# A nanobody against the C-terminal stretch of a RepL domain protein

The most distinctive residue of the site was a phenylalanine, set in a helix near the C-terminus of the target, a plasmid replication protein RepL domain-containing protein from Pasteurellaceae. All structures and binding effects described here were computed, and none was measured.

Target sequence: MKQVHYMAKRAKQKGRKEKGSFVGIPKTIVRSPQFRNLNGNETKVFLHLYSNYTGSNNGYLAISYNKAKDYGLSRQTLSSTLKSLEEKGWIEKSRQGGKGVLSLYAVTIEPINEVLKDGLPVHDLKPTATASHKWKFFQPQK

Starting nanobody: QVQLQESGGGLVQAGGSLRLSCAASGSSISSQYVGWYRQAPGKQREFVAISWSGGTSYAGSVKGRFTISRDNAKNTVYLQMNSLEPEDTAVYYCNVLINDVNYWGQGTQVTVSA

Folding the sequences together gives this model.
């Protein structure tokens, strides 16, 4: 008898939101002037996006308005916060969203992954071997 | 002391191509993060492209049209710009990140006419 392990394999490849799961941010990044320059909304949105990172899905990260509302962000504030995070070099838009479709992002503190659904790429960024660390190019004002 | 000098800018018609160069002196760029940024009049400086040992990254507005490269023997960074549009008109700056310090050139003007 053959058995197909379809469900187990897919469960392991999906982003995990288990209690006790974590993502690690190096202390040097958290202590940087660039990170300290983030405001509260920027920090919440960045951490939400990064909390969905699995080690293999960078480029497939998103935050819906419904989730942002739980953090107290309006739709307009969420949009401006995401734009600011891009300008400060913390995230990259990996797929432009539209009506009924979320925009996707990569964090710049991890490598960009190739992410496939049904054998097709889900985002538009080229995979990278290491993190770009674009946030280092931003110089906070006094 | 690190110095960067951009060249290769100029006036070009829409659809045309230019290749920008950035010659570095005072330090090797072979293992460094290098990049290109641009600034149009009245706008903030915006990201165009970066290159590092682990990959490259491009602004969405230039992806597929611009290519960053480098020649380590000449200590020089390049930006090949194809299918230029009037919206690409700006001063283009190269930069290098060395020991967490950003170094910038003085810029080269690119003007794309309709």

Numbering runs sequentially along each chain rather than by an antibody scheme. That phenylalanine, target Phe137, was initially surrounded by binder Tyr33, Tyr37, Ile50, Asn95, Leu97 and Asn102. Target Lys134 and Lys136 shared its helix, and the preceding loop, Thr128 to His133, lay against the binder's CDR2. Each mutant was made from the best design so far, the incumbent, and compared with it.

## The phenylalanine and the neighbouring loop

The first mutant changed tyrosine 33 to lysine in CDR1 and asparagine 95 to proline in CDR3. Both old residues touched target Phe137, and Tyr33 also met Ser132 and hydrogen-bonded to the Ala131 backbone. The predicted binding call was a gain, and this mutant became the incumbent. Lys33 kept the packing but lost the hydrogen bond, Pro95 stayed against Phe137, and binder Asn102 gained a bond to the Phe137 backbone. A nonpolar proline may suit the aromatic ring better than an amide does, though neither mutation was tested alone.

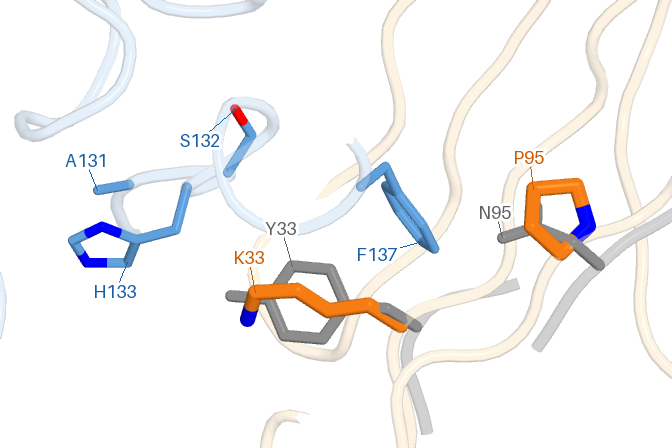
Tyrosine 33 to lysine and asparagine 95 to proline, with old side chains gray, new ones orange, and target Ala131, Ser132, His133 and Phe137 blue. Only one of the repeated predictions is pictured each time, with dashes for its possible hydrogen bonds; the discussion ignores those that don't recur across predictions.

Next came lysine 33 to asparagine with glycine 54 to glutamine. Lys33 rested on target Ser132 and Phe137, while Gly54 in CDR2 made a backbone-to-backbone hydrogen bond with Ala129. So changed, the nanobody was predicted to bind far less readily, and the incumbent stayed. Asn33 touched Phe137 and bonded to the Ser132 backbone; Gln54 lay against Ala129 and Thr130 without glycine's hydrogen bond. Glycine may allow the two backbones a closer approach.

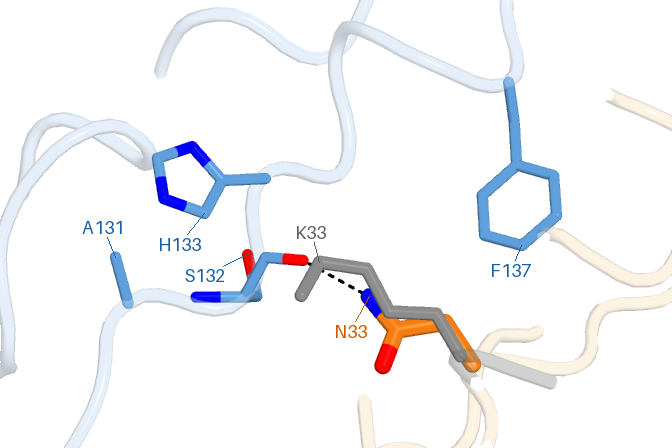
Lysine 33 to asparagine, beside target Ala131, Ser132, His133 and Phe137.

Tryptophan 52 to valine was paired with proline 95 to leucine. Trp52 in CDR2 covered target Thr128, Thr130, Ala131 and Ser132, hydrogen-bonding to Thr130 and the Ala131 backbone, while Pro95 touched Phe137. Modelled binding worsened sharply, and the pair was dropped. No reliable pose emerged, but valine could hardly span the loop as the indole had, and leucine may have crowded the phenylalanine.

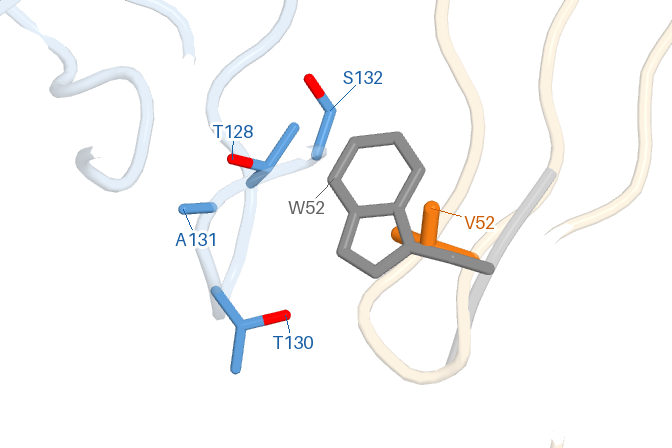
Tryptophan 52 to valine, laid onto the earlier pose beside target Thr128, Thr130, Ala131 and Ser132.

Another mutant took serine 57 to histidine and asparagine 102 to tyrosine. Ser57 in CDR2 hydrogen-bonded to target Glu92 on a strand; Asn102 in CDR3 touched Phe137 and bonded to its backbone and that of Lys136. In predicted binding, this mutant fell far short of the incumbent and was discarded. It could not be placed with confidence, so I can only suspect that one or both rings were too bulky to replace small polar groups.

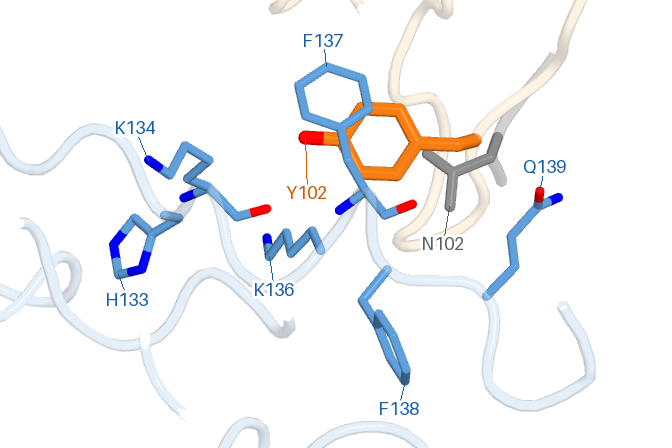
Asparagine 102 to tyrosine, overlaid on the earlier pose near target Lys136, Phe137 and Gln139.

## CDR3 and CDR2 along the helix and strand

Proline 95 to valine came with leucine 97 to aspartate. Both old residues contacted target Phe137, and Leu97 also lay along Lys136. The computed call was essentially no change, so the incumbent remained. Both replacements still touched Phe137, but Asp97 did not engage Lys136 despite its opposite charge. Binder Lys33 gained a bond to the target's Ser132 backbone and contact with His133, while binder Trp104 left target Gln139. These shifts may have cancelled out.

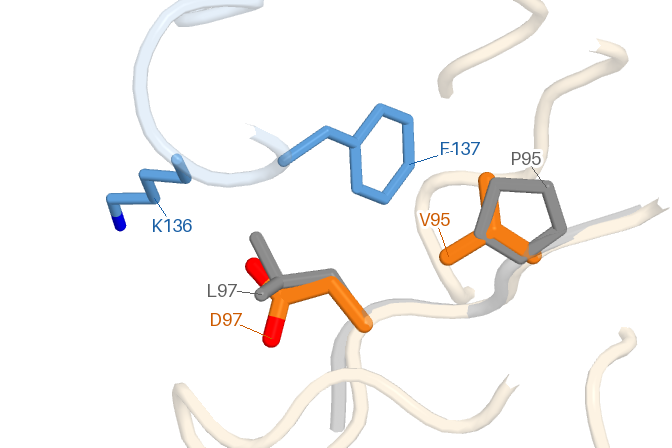
Leucine 97 to aspartate and proline 95 to valine, with target Lys136 and Phe137.

Glycine 55 to serine was combined with proline 95 to asparagine. Gly55 in CDR2 had no persistent target contact, and Pro95 sat against target Phe137. The nanobody was now expected to bind much less readily, and neither mutation was kept. There was no trustworthy pose to inspect. Returning an amide beside the phenylalanine may have hurt, or CDR2 may have needed glycine's backbone freedom.

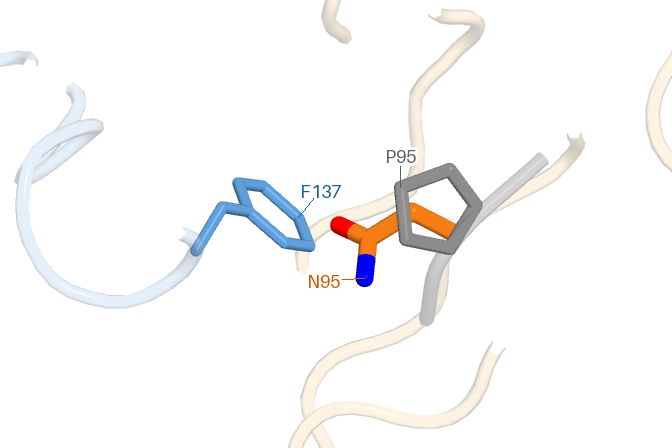
Proline 95 to asparagine, placed on the earlier pose next to target Phe137.

Then came valine 34 to glutamate and serine 57 to glycine. Val34 in CDR1 only grazed target Phe137, whereas Ser57 held the hydrogen bond to target Glu92. Predicted binding deteriorated greatly, leaving the incumbent in place. The complex was too uncertain to read, but glycine has no hydroxyl to offer Glu92, and a charge at the usually inward-facing position 34 could have disturbed the nanobody's fold.

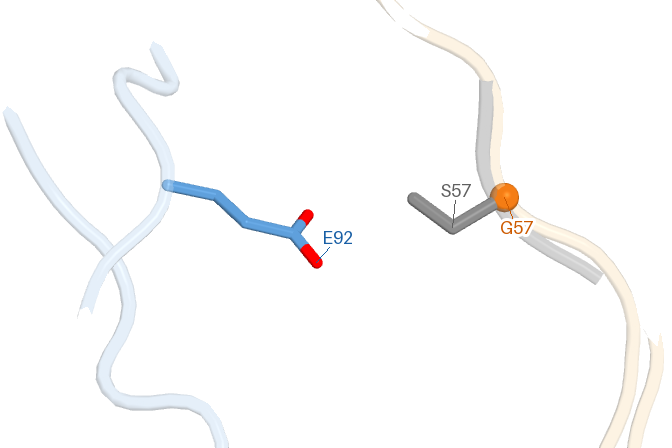
Serine 57 to glycine, superimposed on the earlier pose with target Glu92.

Isoleucine 50 to leucine was tried with asparagine 102 to proline. Ile50 in CDR2 contacted target Lys134 and Phe137; Asn102 touched Phe137 and bonded to the Lys136 and Phe137 backbones. This mutant outperformed the incumbent in predicted binding and replaced it. Leu50 kept both partners, and Pro102 gave up the hydrogen bonds while resting against Phe137 and Gln139. Binder Lys33 gained a bond to the target's Ser132 backbone, and binder Asp100 added packing against Lys136, its salt-bridge partner. A better nonpolar fit around the helix plausibly outweighed the lost bonds.

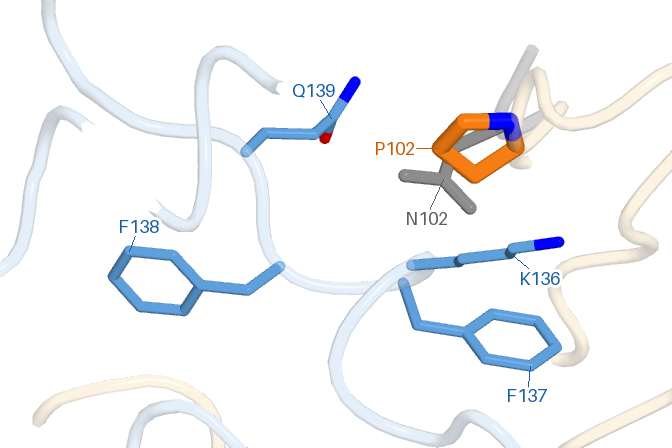
Asparagine 102 to proline, beside target Lys136, Phe137, Phe138 and Gln139.

## CDR2 and CDR1 against the loop

The next mutant changed tryptophan 52 to serine and glycine 54 to asparagine. Trp52 lay across the target loop, bonding to Thr130 and Ala131, and Gly54 paired with the Ala129 backbone. The prediction was a large loss of binding, and the mutant was set aside. Ser52 made no lasting contact, although Asn54 touched and hydrogen-bonded to Thr130. Binder Lys33 and Tyr37 left target Phe137, Ser57 lost target Glu92, and binder Tyr37 and Arg45 met Phe138. This suggested that the nanobody had shifted as its hold on the loop loosened.

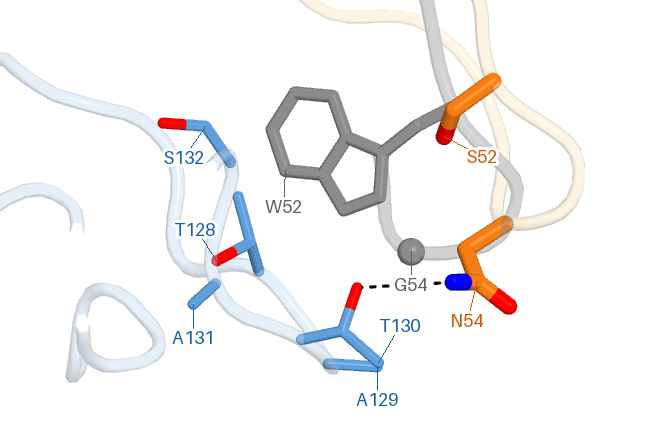
Tryptophan 52 to serine and glycine 54 to asparagine, along target Thr128 to Ser132.

In CDR1, glutamine 32 to glutamate accompanied lysine 33 to tyrosine. Gln32 had no regular partner on the target; Lys33 touched target Phe137 and bonded to the Ser132 backbone. With these mutations the nanobody was predicted to bind more readily, and both were carried forward. Tyr33 recovered its bond to the Ala131 backbone and its packing on Ser132 and Phe137, bridging loop and helix. That hinted that the first gain had owed more to proline than to lysine. Glu32 made no stable contact, so the contacts cannot explain any part it played.

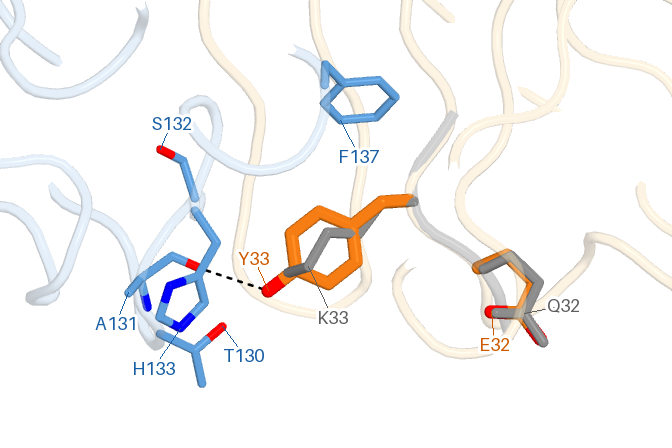
Lysine 33 to tyrosine and glutamine 32 to glutamate, with target Thr130 to His133 and Phe137.

Tyrosine 33 to valine was then paired with aspartate 100 to glutamine. Tyr33 linked target Ala131, Ser132 and Phe137, and Asp100 in CDR3 formed the salt bridge to Lys136. Computed binding worsened markedly, and the incumbent stood. Val33 reached only Phe137, Gln100 met Lys136 through packing and a hydrogen bond, and binder Trp104 lost a bond to target Gln139. The shorter reach, the missing charge or both could have been responsible.

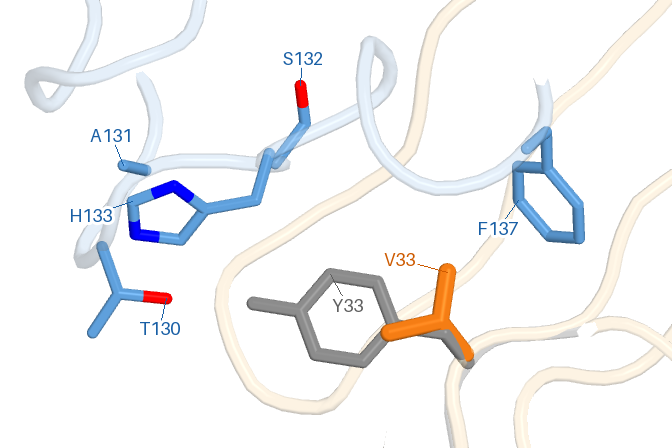
Tyrosine 33 to valine, near target Ala131, Ser132 and Phe137.

Tyrosine 33 to phenylalanine came with leucine 50 to arginine. Both old residues touched target Ser132 and Phe137, with Tyr33 also bonding to Ala131 and Leu50 contacting Lys134. The mutant's predicted binding trailed the incumbent's by a wide margin, and it was rejected. No dependable pose was found. Arginine would probably have put positive charge beside Lys134, and phenylalanine lacks tyrosine's hydrogen-bonding hydroxyl.

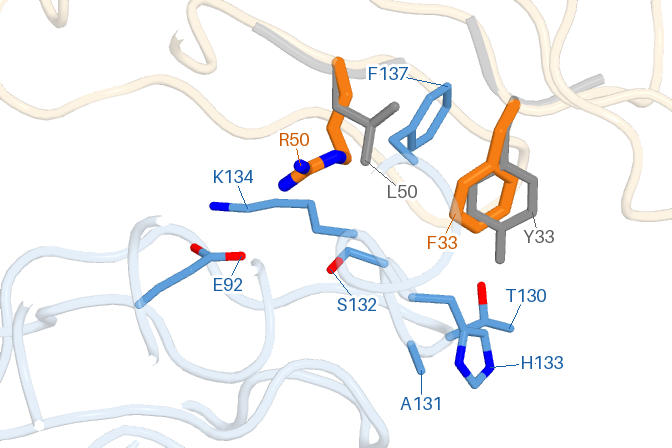
Tyrosine 33 to phenylalanine and leucine 50 to arginine, laid onto the earlier pose near target Glu92, Ala131, Ser132, Lys134 and Phe137.

## CDR3 beside target Lys136

Aspartate 100 to glutamate was combined with proline 102 to histidine. Asp100 both lay against target Lys136 and paired with its charge, while Pro102 touched Phe137 and Gln139. The modelled binding call was a heavy loss, so neither was retained. Glu100 kept the salt bridge without the packing; His102 touched Phe137 and bonded to the Lys136 backbone but lost Gln139. Compact shape seemed to matter here beyond charge or hydrogen bonding.

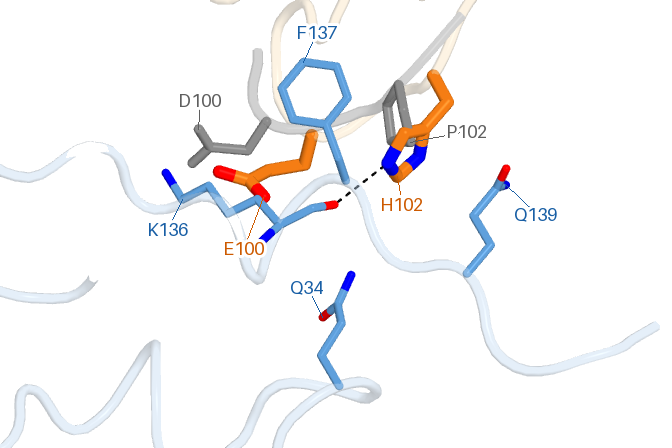
Proline 102 to histidine and aspartate 100 to glutamate, with target Gln34, Lys136, Phe137 and Gln139.

Leucine 97 to asparagine went with aspartate 100 to tyrosine. Leu97 contacted target Lys136 and Phe137, and Asp100 supplied the salt bridge. This nanobody was predicted to bind far less readily and was not kept. Asn97 retained leucine's partners, Tyr100 lay against target Trp135 and Lys136, and binder Pro102 came off Phe137. Since aspartate had been tolerated at 97 in an earlier pairing, the lost salt bridge was the likelier cause.

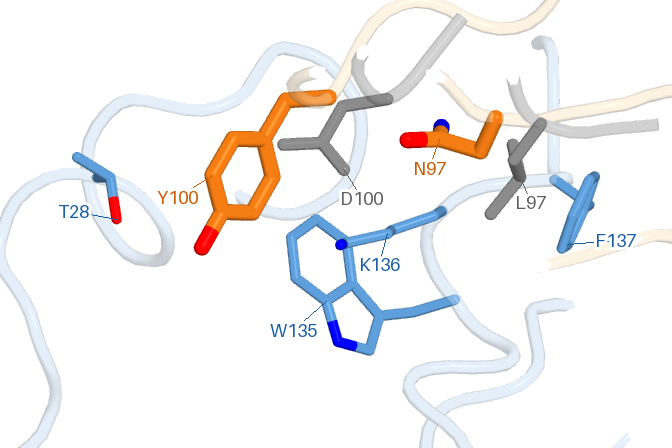
Aspartate 100 to tyrosine and leucine 97 to asparagine, with target Thr28, Trp135, Lys136 and Phe137.

Tyrosine 33 to phenylalanine was also tried with leucine 97 to isoleucine. Tyr33 bonded to target Ala131 and touched Ser132 and Phe137; Leu97 met Lys136 and Phe137. Predicted binding fell steeply, and the incumbent held. Both replacements preserved the packing partners, and Phe33 added target His133, but the Ala131 bond vanished. Binder Asp100 and Pro102 lost packing on Lys136 and Phe137 respectively, and Trp104 lost its bond to Gln139. The missing hydroxyl may have been costly, or isoleucine's branching may have displaced CDR3.

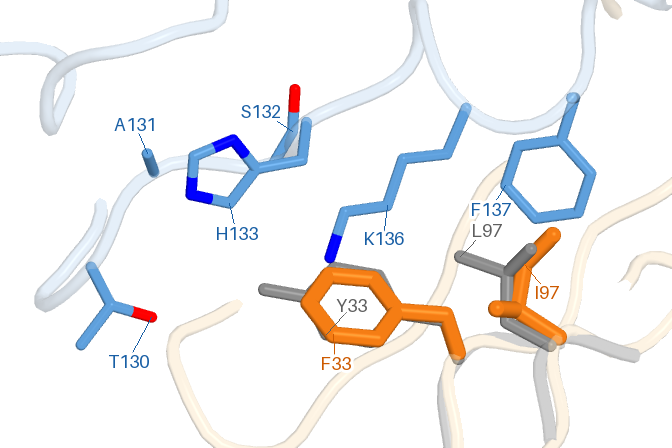
Tyrosine 33 to phenylalanine and leucine 97 to isoleucine, near target Ala131, Ser132, His133, Lys136 and Phe137.

## The interface as a whole

The best design carried glutamine 32 to glutamate, isoleucine 50 to leucine, asparagine 95 to proline and asparagine 102 to proline, with Tyr33 restored. Its predicted binding was far better than the starting nanobody's, and its interface was modelled with confidence.

Best design: QVQLQESGGGLVQAGGSLRLSCAASGSSISSEYVGWYRQAPGKQREFVALSWSGGTSYAGSVKGRFTISRDNAKNTVYLQMNSLEPEDTAVYYCPVLINDVPYWGQGTQVTVSA

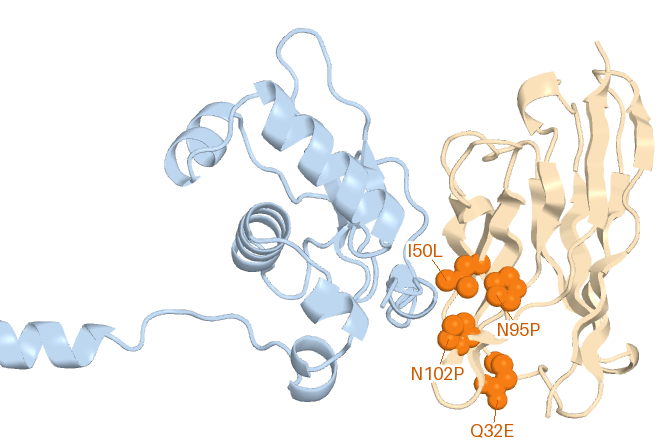
The whole final complex, with the target pale blue, the binder pale orange and side chains that differ from the start as orange spheres.

Around target Phe137, the predictions favored a largely nonpolar enclosure: tyrosines at binder positions 33 and 37, leucines at 50 and 97, and compact prolines at 95 and 102, although Val95 with Asp97 did about as well. Along the target loop they favored Tyr33 and Trp52, aromatics that also hydrogen-bond, and glycine at 54 for backbone pairing. At the edges they preferred short polar side chains, Ser57 for target Glu92 and Asp100 for target Lys136.

Because mutations always came in pairs, each positional preference remains an inference. With that caution, the predictions argued against shrinking Trp52, replacing the glycines at 54 and 55, stripping the hydroxyl from Tyr33 or Ser57, placing charge at 34 or 50, lengthening or neutralizing Asp100, and putting an aromatic ring at 102.